The site on this acyl carrier protein from Acetobacteraceae is a hydrophobic patch bordered by acidic side chains. An antibody Fv has to cover its leucines and phenylalanines while leaving the nearby carboxylates with either water or a polar partner. All structures and binding outcomes here are computed, not measured.

Target sequence: MINVQQNIAALASSEDVVLNALRVAVMRKLGSAGRRAPAIEDSSNLLEVGVVDSQGLLDLILEVEEVCGLMFDPGRINFEDGVTLRALALAFA

Starting design: VH: DVQLVESGGGLVQPGGSLRLSCTVSGITISSYPMTWVRQAPGKGLEYIGYIDSDGSTDYADSVKGRFTISKDTSKNTVYLQMNSLRAEDTAVYYCARYDPLRPIYDLWGQGTLVTVSS VL: DIQMTQSPSTLSASVGDRVTITCQSSQNLYSGRGLSWYQQKPGKAPKLLIYWGKHLQSGVPSRFSGSGSGTEFTLTISSLQPDDFATYYCAGSLTGPIWTFGQGTKLEIK

The predicted pose of the binder on its target:
């Protein structure tokens, strides 16, 4: 079914594209600083594990907006729930 | 509920030292950047410095080299060590939580008064 | 360092008036991501009103709004209420946790 395949691809490309862009941006930031990349899971809090600081988090968001052509919505993420790759990915639309 | 309570303010001589505390309840400070902001009597708000979740710090030029921010996560407390105090350091000192996603200072304490006078 | 300049320094208005406070940044803040507005009453800590230039903080009355981009931003109160007597501050940042406050605007109700 062509329409079913198009709908599946659309769903996968939106969330997966943002999540992959986030992973790439994190790896680029670590590589530029000459740091070894730690194992980062989608549920890891990026601030607590030290992958990025608060300034780096803003840079990450701006890079993903540019790459994906989406806008970050701060109302779609709760800071108390943790700043994870999964939570960040859901905040772009 | 989240609450921030500053303490340790008082009267101190020029050149003296003072340590302020910001005790936090309702959240764990290890997860959040915390800031110090001051307000001289009748004046506006002035950023002093912050401590990030990973322990890194930054300071305004007006206090760099004299003030040090630290934290004790076991006591859920942030400190402001103030050395070589001057009359212009007289102010109400607030601690605040920094939310880097919005970004904002979304939670503030009530403040503690520091008076630097002979 | 970023510099934030507010105008006017003092504003007198009547209940029901529409008031506007202007904040100018020495550096481009784009769509206002690092631009926020605070209200402070005597003897109290500041209270957040607006973040990201235009987003209303939860619990803040809808008569408050923010607008602007680049280096010029405004806070508007569409119909002034007696509870709005206060000092208002803008705050700007480019580097995340490092913030500069404007000098404040004292709003006096006639």
């Amino acid at each position: 079914m062509i329409n079913v395949q198009q709908n599946i691809a659309a769903l996968a490309s939106s969330e997966d594209v943002v999540l992959n862009a986030l992973r790439v941006a994190v790896m680029r930031k670590l590589g530029s600083a000459g740091r070894r990349a730690p194992a980062i899971e989608d549920s890891s809090n990026l601030l607590e594990v030290g992958v990025v600081d608060s300034q780096g988090l803003l840079d990450l968001i701006l890079e993903v907006e540019e790459v994906c052509g989406l806008m970050f919505d701060p109302g779609r993420i709760n800071f108390e729930d943790g700043v994870t790759l999964r939570a960040l990915a859901l905040a772009f639309a | 509920d989240v609450q921030l309570v500053e303490s340790g303010g008082g009267l101190v001589q020029p050149g003296g030292s003072l340590r302020l505390s910001c005790t936090v309840s309702g959240i764990t400070i290890s997860s959040y950047p915390m800031t110090w902001v001051r307000q001289a009597p009748g004046k506006g708000l002035e950023y002093i410095g912050y401590i990030d979740s990973d322990g890194s710090t930054d300071y305004a030029d007006s206090v760099k080299g004299r003030f040090t921010i630290s934290k004790d996560t076991s006591k859920n407390t942030v400190y402001l060590q103030m050395n070589s105090l001057r009359a212009e350091d007289t102010a109400v000192y607030y601690c605040a939580r920094y939310d880097p996603l919005r970004p904002i200072y979304d939670l503030w304490g009530q403040g503690t008064l520091v008076t630097v006078s002979s | 360092d970023i510099q934030m300049t507010q105008s006017p320094s003092t504003l007198s208005a009547s209940v029901g008036d529409r008031v506007t406070i202007t904040c100018q940044s020495s550096q481009n803040l784009y769509s206002g991501r690092g631009l926020s507005w605070y209200q402070q009453k005597p003897g109290k800590a500041p209270k957040l009103l607006i973040y990201w230039g235009k987003h209303l903080q939860s619990g803040v009355p809808s008569r408050f709004s923010g607008s602007g981009s680049g280096t010029e931003f405004t806070l508007t109160i569409s119909s002034l209420q007696p509870d709005d007597f206060a000092t208002y501050y803008c705050a700007g940042s480019l580097t995340g946790p490092i913030w500069t406050f404007g000098q404040g605007t004292k709003l006096e109700i006639k």

Numbering is sequential along each chain. At the start, heavy-chain Pro100 and Leu101 in CDR-H3 rest against target Leu57 and Phe79. Heavy-chain Arg97 forms a salt bridge with target Glu80, as does light-chain Arg33 with target Glu65.

The first step is heavy-chain R97H, which loses to the running best on predicted affinity. Histidine is shorter than arginine and mostly neutral, so it is probably a poor partner for target Glu80, although the variant has no reliable pose to confirm this. The starting design stays.

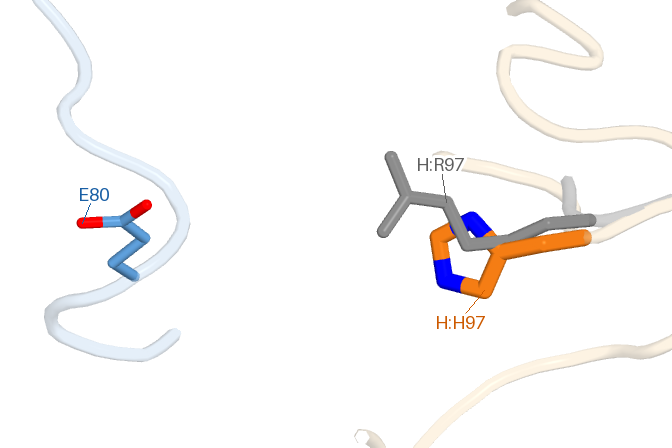
Heavy-chain R97H beside target Glu80, with the old side chain gray, the new one orange and the target blue. These views use one predicted model apiece and draw its polar contacts as dashes; the text follows the consensus of the predictions, so the two can differ.

Light-chain G96P, in CDR-L3, ranks higher for predicted binding when benchmarked against the running best. Glycine only grazes target Gln55, whereas proline lays its ring against target Leu58, adding nonpolar contact and perhaps stiffening the loop. Heavy-chain Asp106 also ceases to crowd the like-charged target Glu80, though light-chain Arg33 loses contact with target Leu62. The mutation is kept.

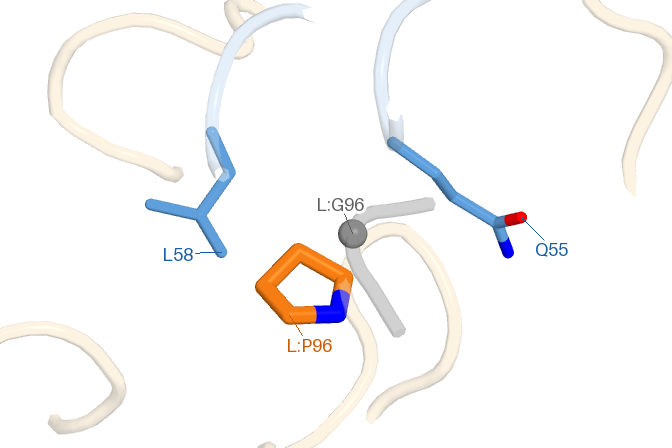
Light-chain G96P with target Gln55 and Leu58.

With light-chain H55N, in CDR-L2, the binder is expected to track the running best closely. Histidine just brushes target Asp73 and Pro74, and asparagine makes no lasting contact. A hydrogen bond from heavy-chain Ser31 to target Glu48 also goes, at little apparent cost. The mutation is not kept.

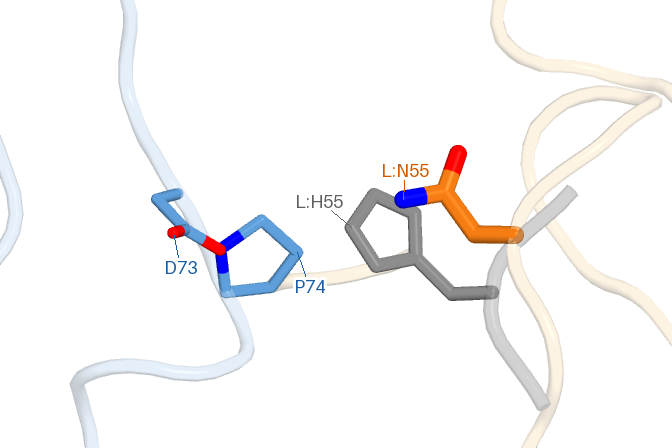
Light-chain H55N with target Asp73 and Pro74.

Light-chain G34T, in CDR-L1, wins on modelled affinity and joins the running best. Neither residue touches the target steadily, so the effect is presumably indirect, through loop shape. Nearby, light-chain Tyr30 gains a hydrogen bond to the backbone of target Asp59, while heavy-chain Ser31 loses its bond to target Glu48.

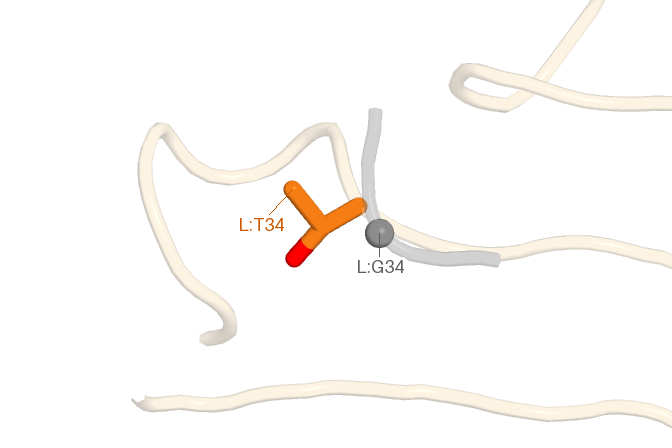
Light-chain G34T, with no target residue close enough to draw.

Heavy-chain D52V, L101Y and R102H together rank below the running best for predicted binding and are dropped. Heavy-chain Tyr101 adds contact with target Leu47, and His102 keeps a hydrogen bond to the backbone of target Pro74. Valine removes a negative charge near target Asp53 but gives up the hydrogen bond to target Ser54. That loss may outweigh the added packing, but no mutation is isolated.

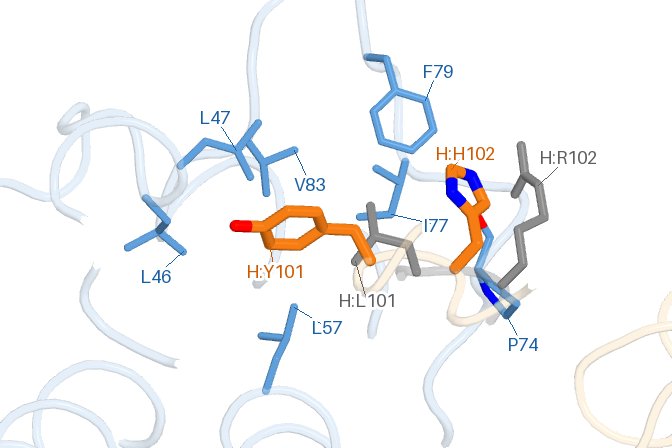
Heavy-chain L101Y and R102H among target Leu47, Leu57, Pro74, Ile77 and Phe79.

With heavy-chain R102Y alone, the binder is predicted to underperform the running best by a wide margin. Arginine donates a hydrogen bond to the backbone of target Pro74. Tyrosine may fail to replace it here, but the variant cannot be placed with confidence, and it is set aside.

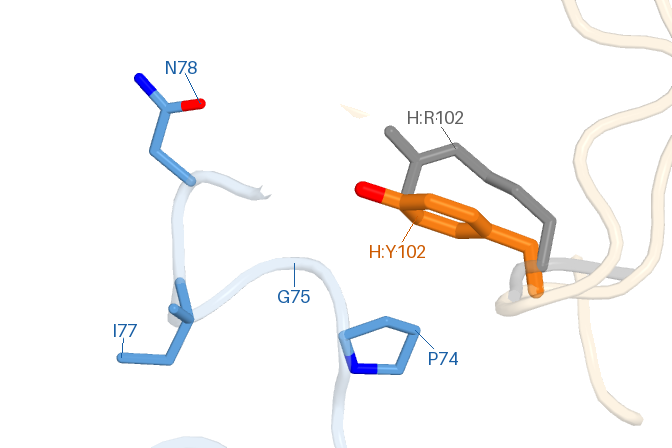
Heavy-chain R102Y with target Pro74, Gly75, Ile77 and Asn78.

The next step combines heavy-chain Y32W and R102Y with light-chain H55Q, and it beats the running best on predicted affinity. In CDR-H1, tryptophan retains tyrosine's contact with target Phe79 and hydrogen bond to Glu80, and its larger ring also lies against Glu80. Heavy-chain Tyr102 now rests on target Pro74, which light-chain residue 55 releases. Heavy-chain Leu101 gains target Phe72, while heavy-chain Arg97 loses its salt bridge. All three mutations carry forward, so the cost of R102Y appears to depend on its surroundings.

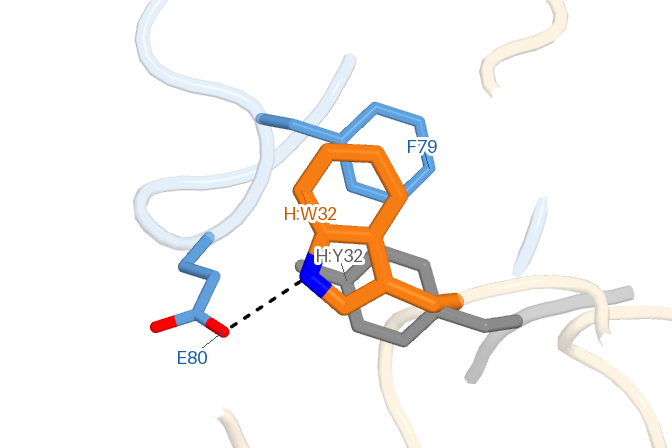
Heavy-chain Y32W with target Phe79 and Glu80.

Heavy-chain P100V ranks lower than the running best for computed binding. Valine still meets target Ser54 and Phe79 but misses Leu57, and heavy-chain Trp32 and Ser53 lose packing on target Glu80 and Leu47, respectively. Proline probably holds CDR-H3 in a shape that fits the patch, and it stays.

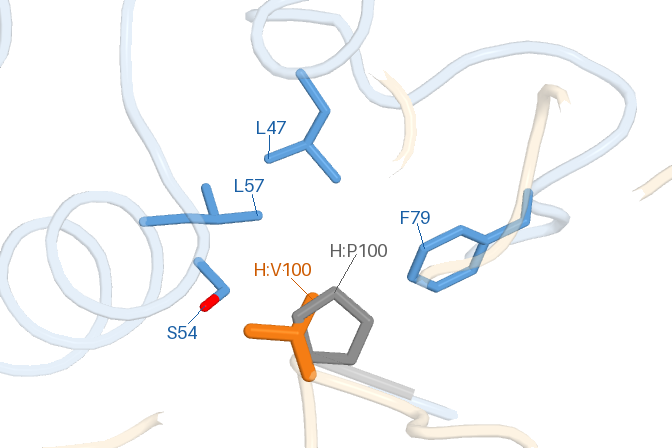
Heavy-chain P100V with target Leu47, Ser54, Leu57 and Phe79.

Carrying heavy-chain D52L, S53R and P100S, the binder is expected to fall far short of the running best, which stands. No dependable pose emerges. Leucine cannot make aspartate's hydrogen bonds to target Ser54, arginine may be too bulky beside target Leu47, and serine lacks proline's nonpolar ring. Any of these could contribute.

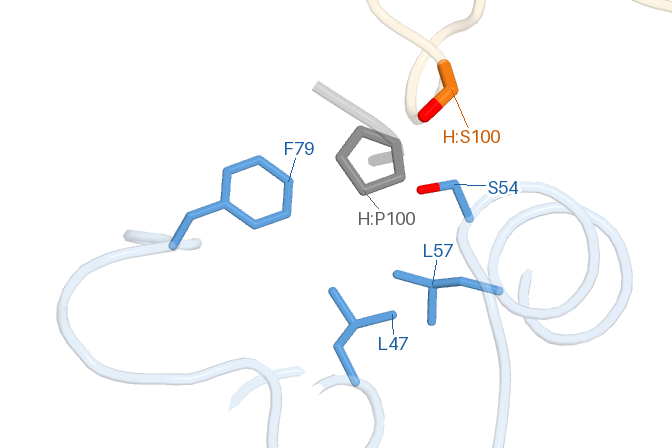
Heavy-chain P100S with target Leu47, Ser54, Leu57 and Phe79.

Light-chain R33K ties with the running best on predicted affinity. Lysine reproduces both the packing against target Leu62 and the salt bridge to Glu65, suggesting that a long aliphatic stem with a positive tip is what counts. Arginine is retained.

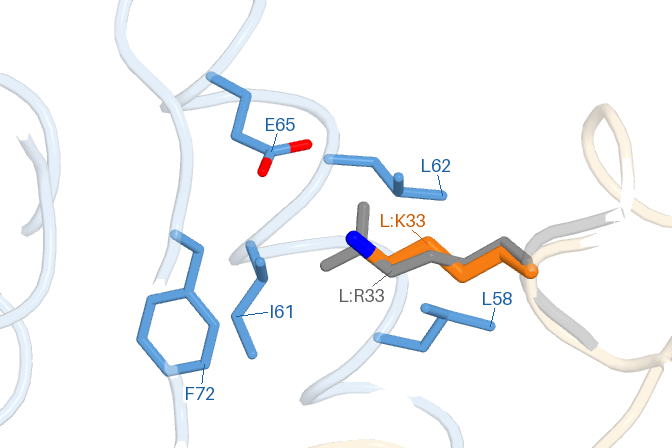
Light-chain R33K near target Leu62 and Glu65.

Heavy-chain I27L ranks level with the running best for modelled binding and is not adopted. Both isomers only skim target Glu80, so this conservative CDR-H1 exchange has little interface to alter.

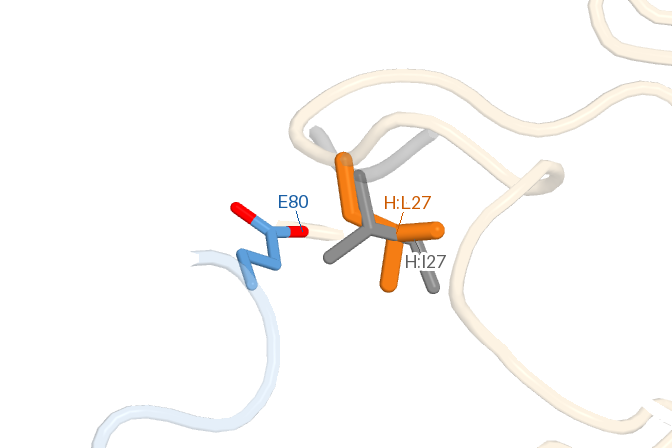
Heavy-chain I27L with target Glu80.

With the heavy-chain reversion W32Y, the binder is predicted to underperform the running best. Tyrosine still lies against target Phe79 and Glu80, but here it makes no hydrogen bond to Glu80, and light-chain Thr95 loses contact with target Gln55. This isolates a benefit of tryptophan in the present background, perhaps because the indole positions its donor better. Tryptophan stays.

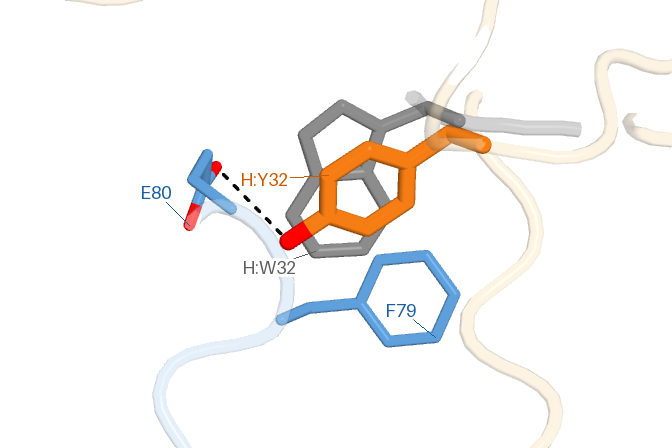
Heavy-chain W32Y with target Phe79 and Glu80.

Light-chain R33S loses heavily to the running best on computed affinity and is discarded. The contacts with target Leu62 and Glu65 vanish, and the antibody adopts a different pose in which serine hydrogen-bonds to target Asn20. Since lysine is tolerated, a long cationic side chain here probably helps set the orientation.

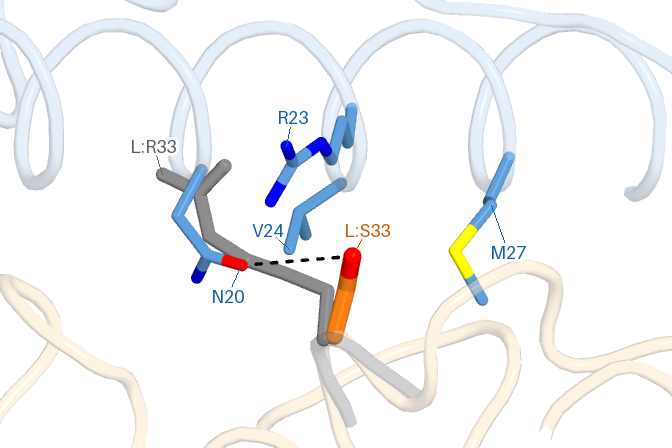
Light-chain R33S near target Asn20, Arg23, Val24 and Met27, with the old binder laid onto the new pose.

Heavy-chain L101H ranks far below the running best for predicted binding. Leucine sits among target Leu57, Phe72, Ile77, Phe79 and Val83, a greasy pocket offering little to a polar imidazole. The cost of burying histidine is a likely explanation, though the variant's pose is uncertain. Leucine remains.

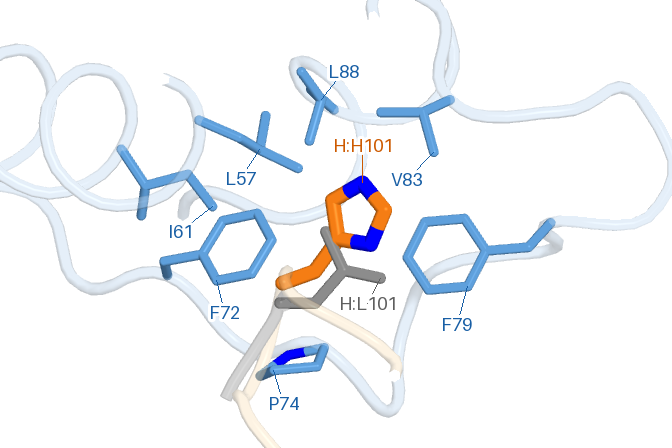
Heavy-chain L101H among target Leu57, Phe72, Phe79 and Val83.

With heavy-chain S30Y and Y98M plus light-chain R33L, the binder is expected to trail the running best badly, and none is kept. Beforehand, heavy-chain Ser30 hardly reaches target Glu48, and heavy-chain Tyr98 leans on target Ser54. Leucine cannot form the salt bridge to target Glu65, a plausible cause, but three mutations and no trustworthy pose leave the question open.

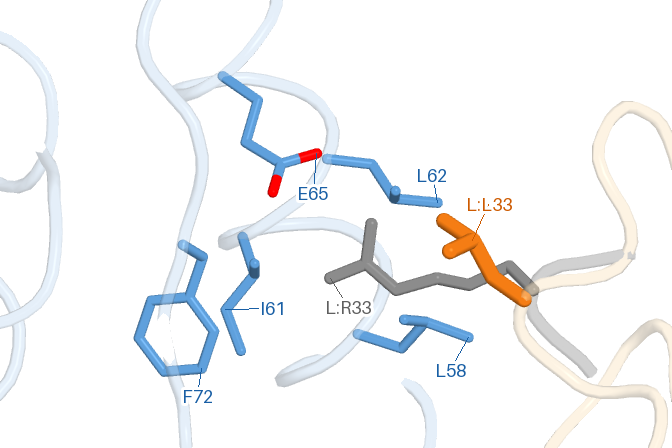
Light-chain R33L near target Leu62 and Glu65, with the variant laid onto the earlier pose.

Heavy-chain S31D and W32Y with light-chain Q55F lose by a large margin on predicted affinity, leaving the running best unchanged. The variant has no convincing pose. Beyond the cost of removing tryptophan, aspartate may repel target Glu48, which serine only brushes. Phenylalanine replaces a glutamine with no steady contact, so its part is unclear.

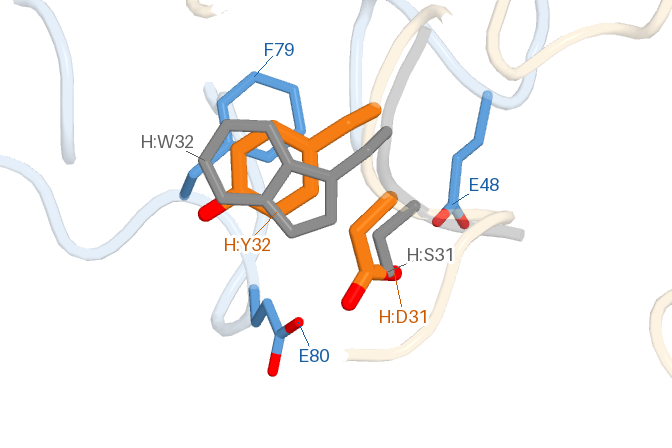
Heavy-chain S31D and W32Y near target Glu48, Phe79 and Glu80, with the variant laid onto the earlier pose.

Heavy-chain W32Y and S53T with light-chain L94P rank lower than the running best for modelled binding and are not kept. Tyrosine holds target Phe79 but loses Glu80, and threonine gives up serine's contact with target Leu47. Light-chain residue 94 makes no steady contact either way, although neighboring Thr95 lets go of target Gln55. The reversion alone could account for the decline.

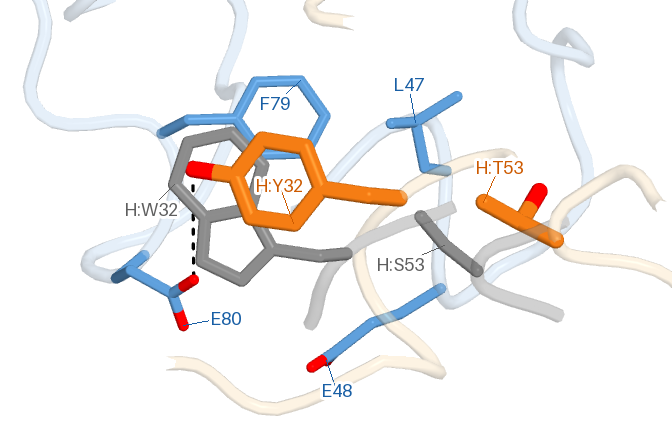
Heavy-chain W32Y and S53T with target Leu47, Glu48, Phe79 and Glu80.

The best design overall carries heavy-chain Y32W and R102Y with light-chain G34T, H55Q and G96P. It ranks far above the start for predicted binding, and its interface is modelled with confidence.

Final design: VH: DVQLVESGGGLVQPGGSLRLSCTVSGITISSWPMTWVRQAPGKGLEYIGYIDSDGSTDYADSVKGRFTISKDTSKNTVYLQMNSLRAEDTAVYYCARYDPLYPIYDLWGQGTLVTVSS VL: DIQMTQSPSTLSASVGDRVTITCQSSQNLYSGRTLSWYQQKPGKAPKLLIYWGKQLQSGVPSRFSGSGSGTEFTLTISSLQPDDFATYYCAGSLTPPIWTFGQGTKLEIK

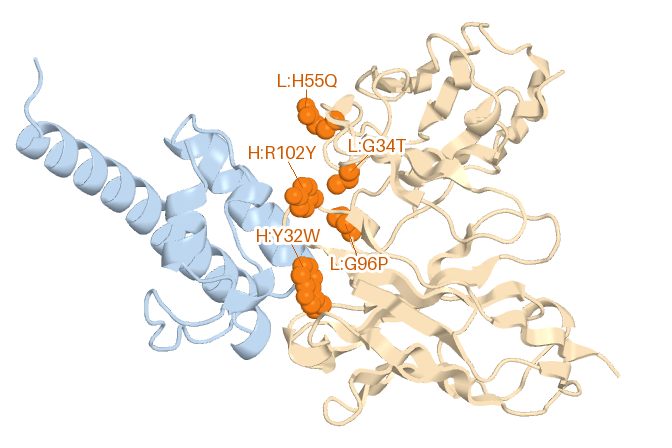
The final complex, with the target pale blue, the binder pale orange and side chains that differ from the start as orange spheres.

The predictions favor a nonpolar center, with heavy-chain Leu101 in the target's hydrophobic pocket, heavy-chain Pro100 against target Leu57 and Phe79, and light-chain Pro96 on target Leu58. At the acidic rim they favor heavy-chain Trp32, which covers target Phe79 while hydrogen-bonding to Glu80, and arginine or lysine at light-chain 33 for target Leu62 and Glu65. Light-chain Thr34 seems to help indirectly. Heavy-chain Asp52 and Ser53 look worth keeping for target Ser54 and Leu47, though that evidence comes only from combined mutations.

They disfavor histidine at heavy-chain 97 or 101, replacing the proline at heavy-chain 100, and removing the positive charge at light-chain 33. Tyrosine at heavy-chain 102 is best kept with the mutations that accompany it, since alone it is predicted to bind far worse.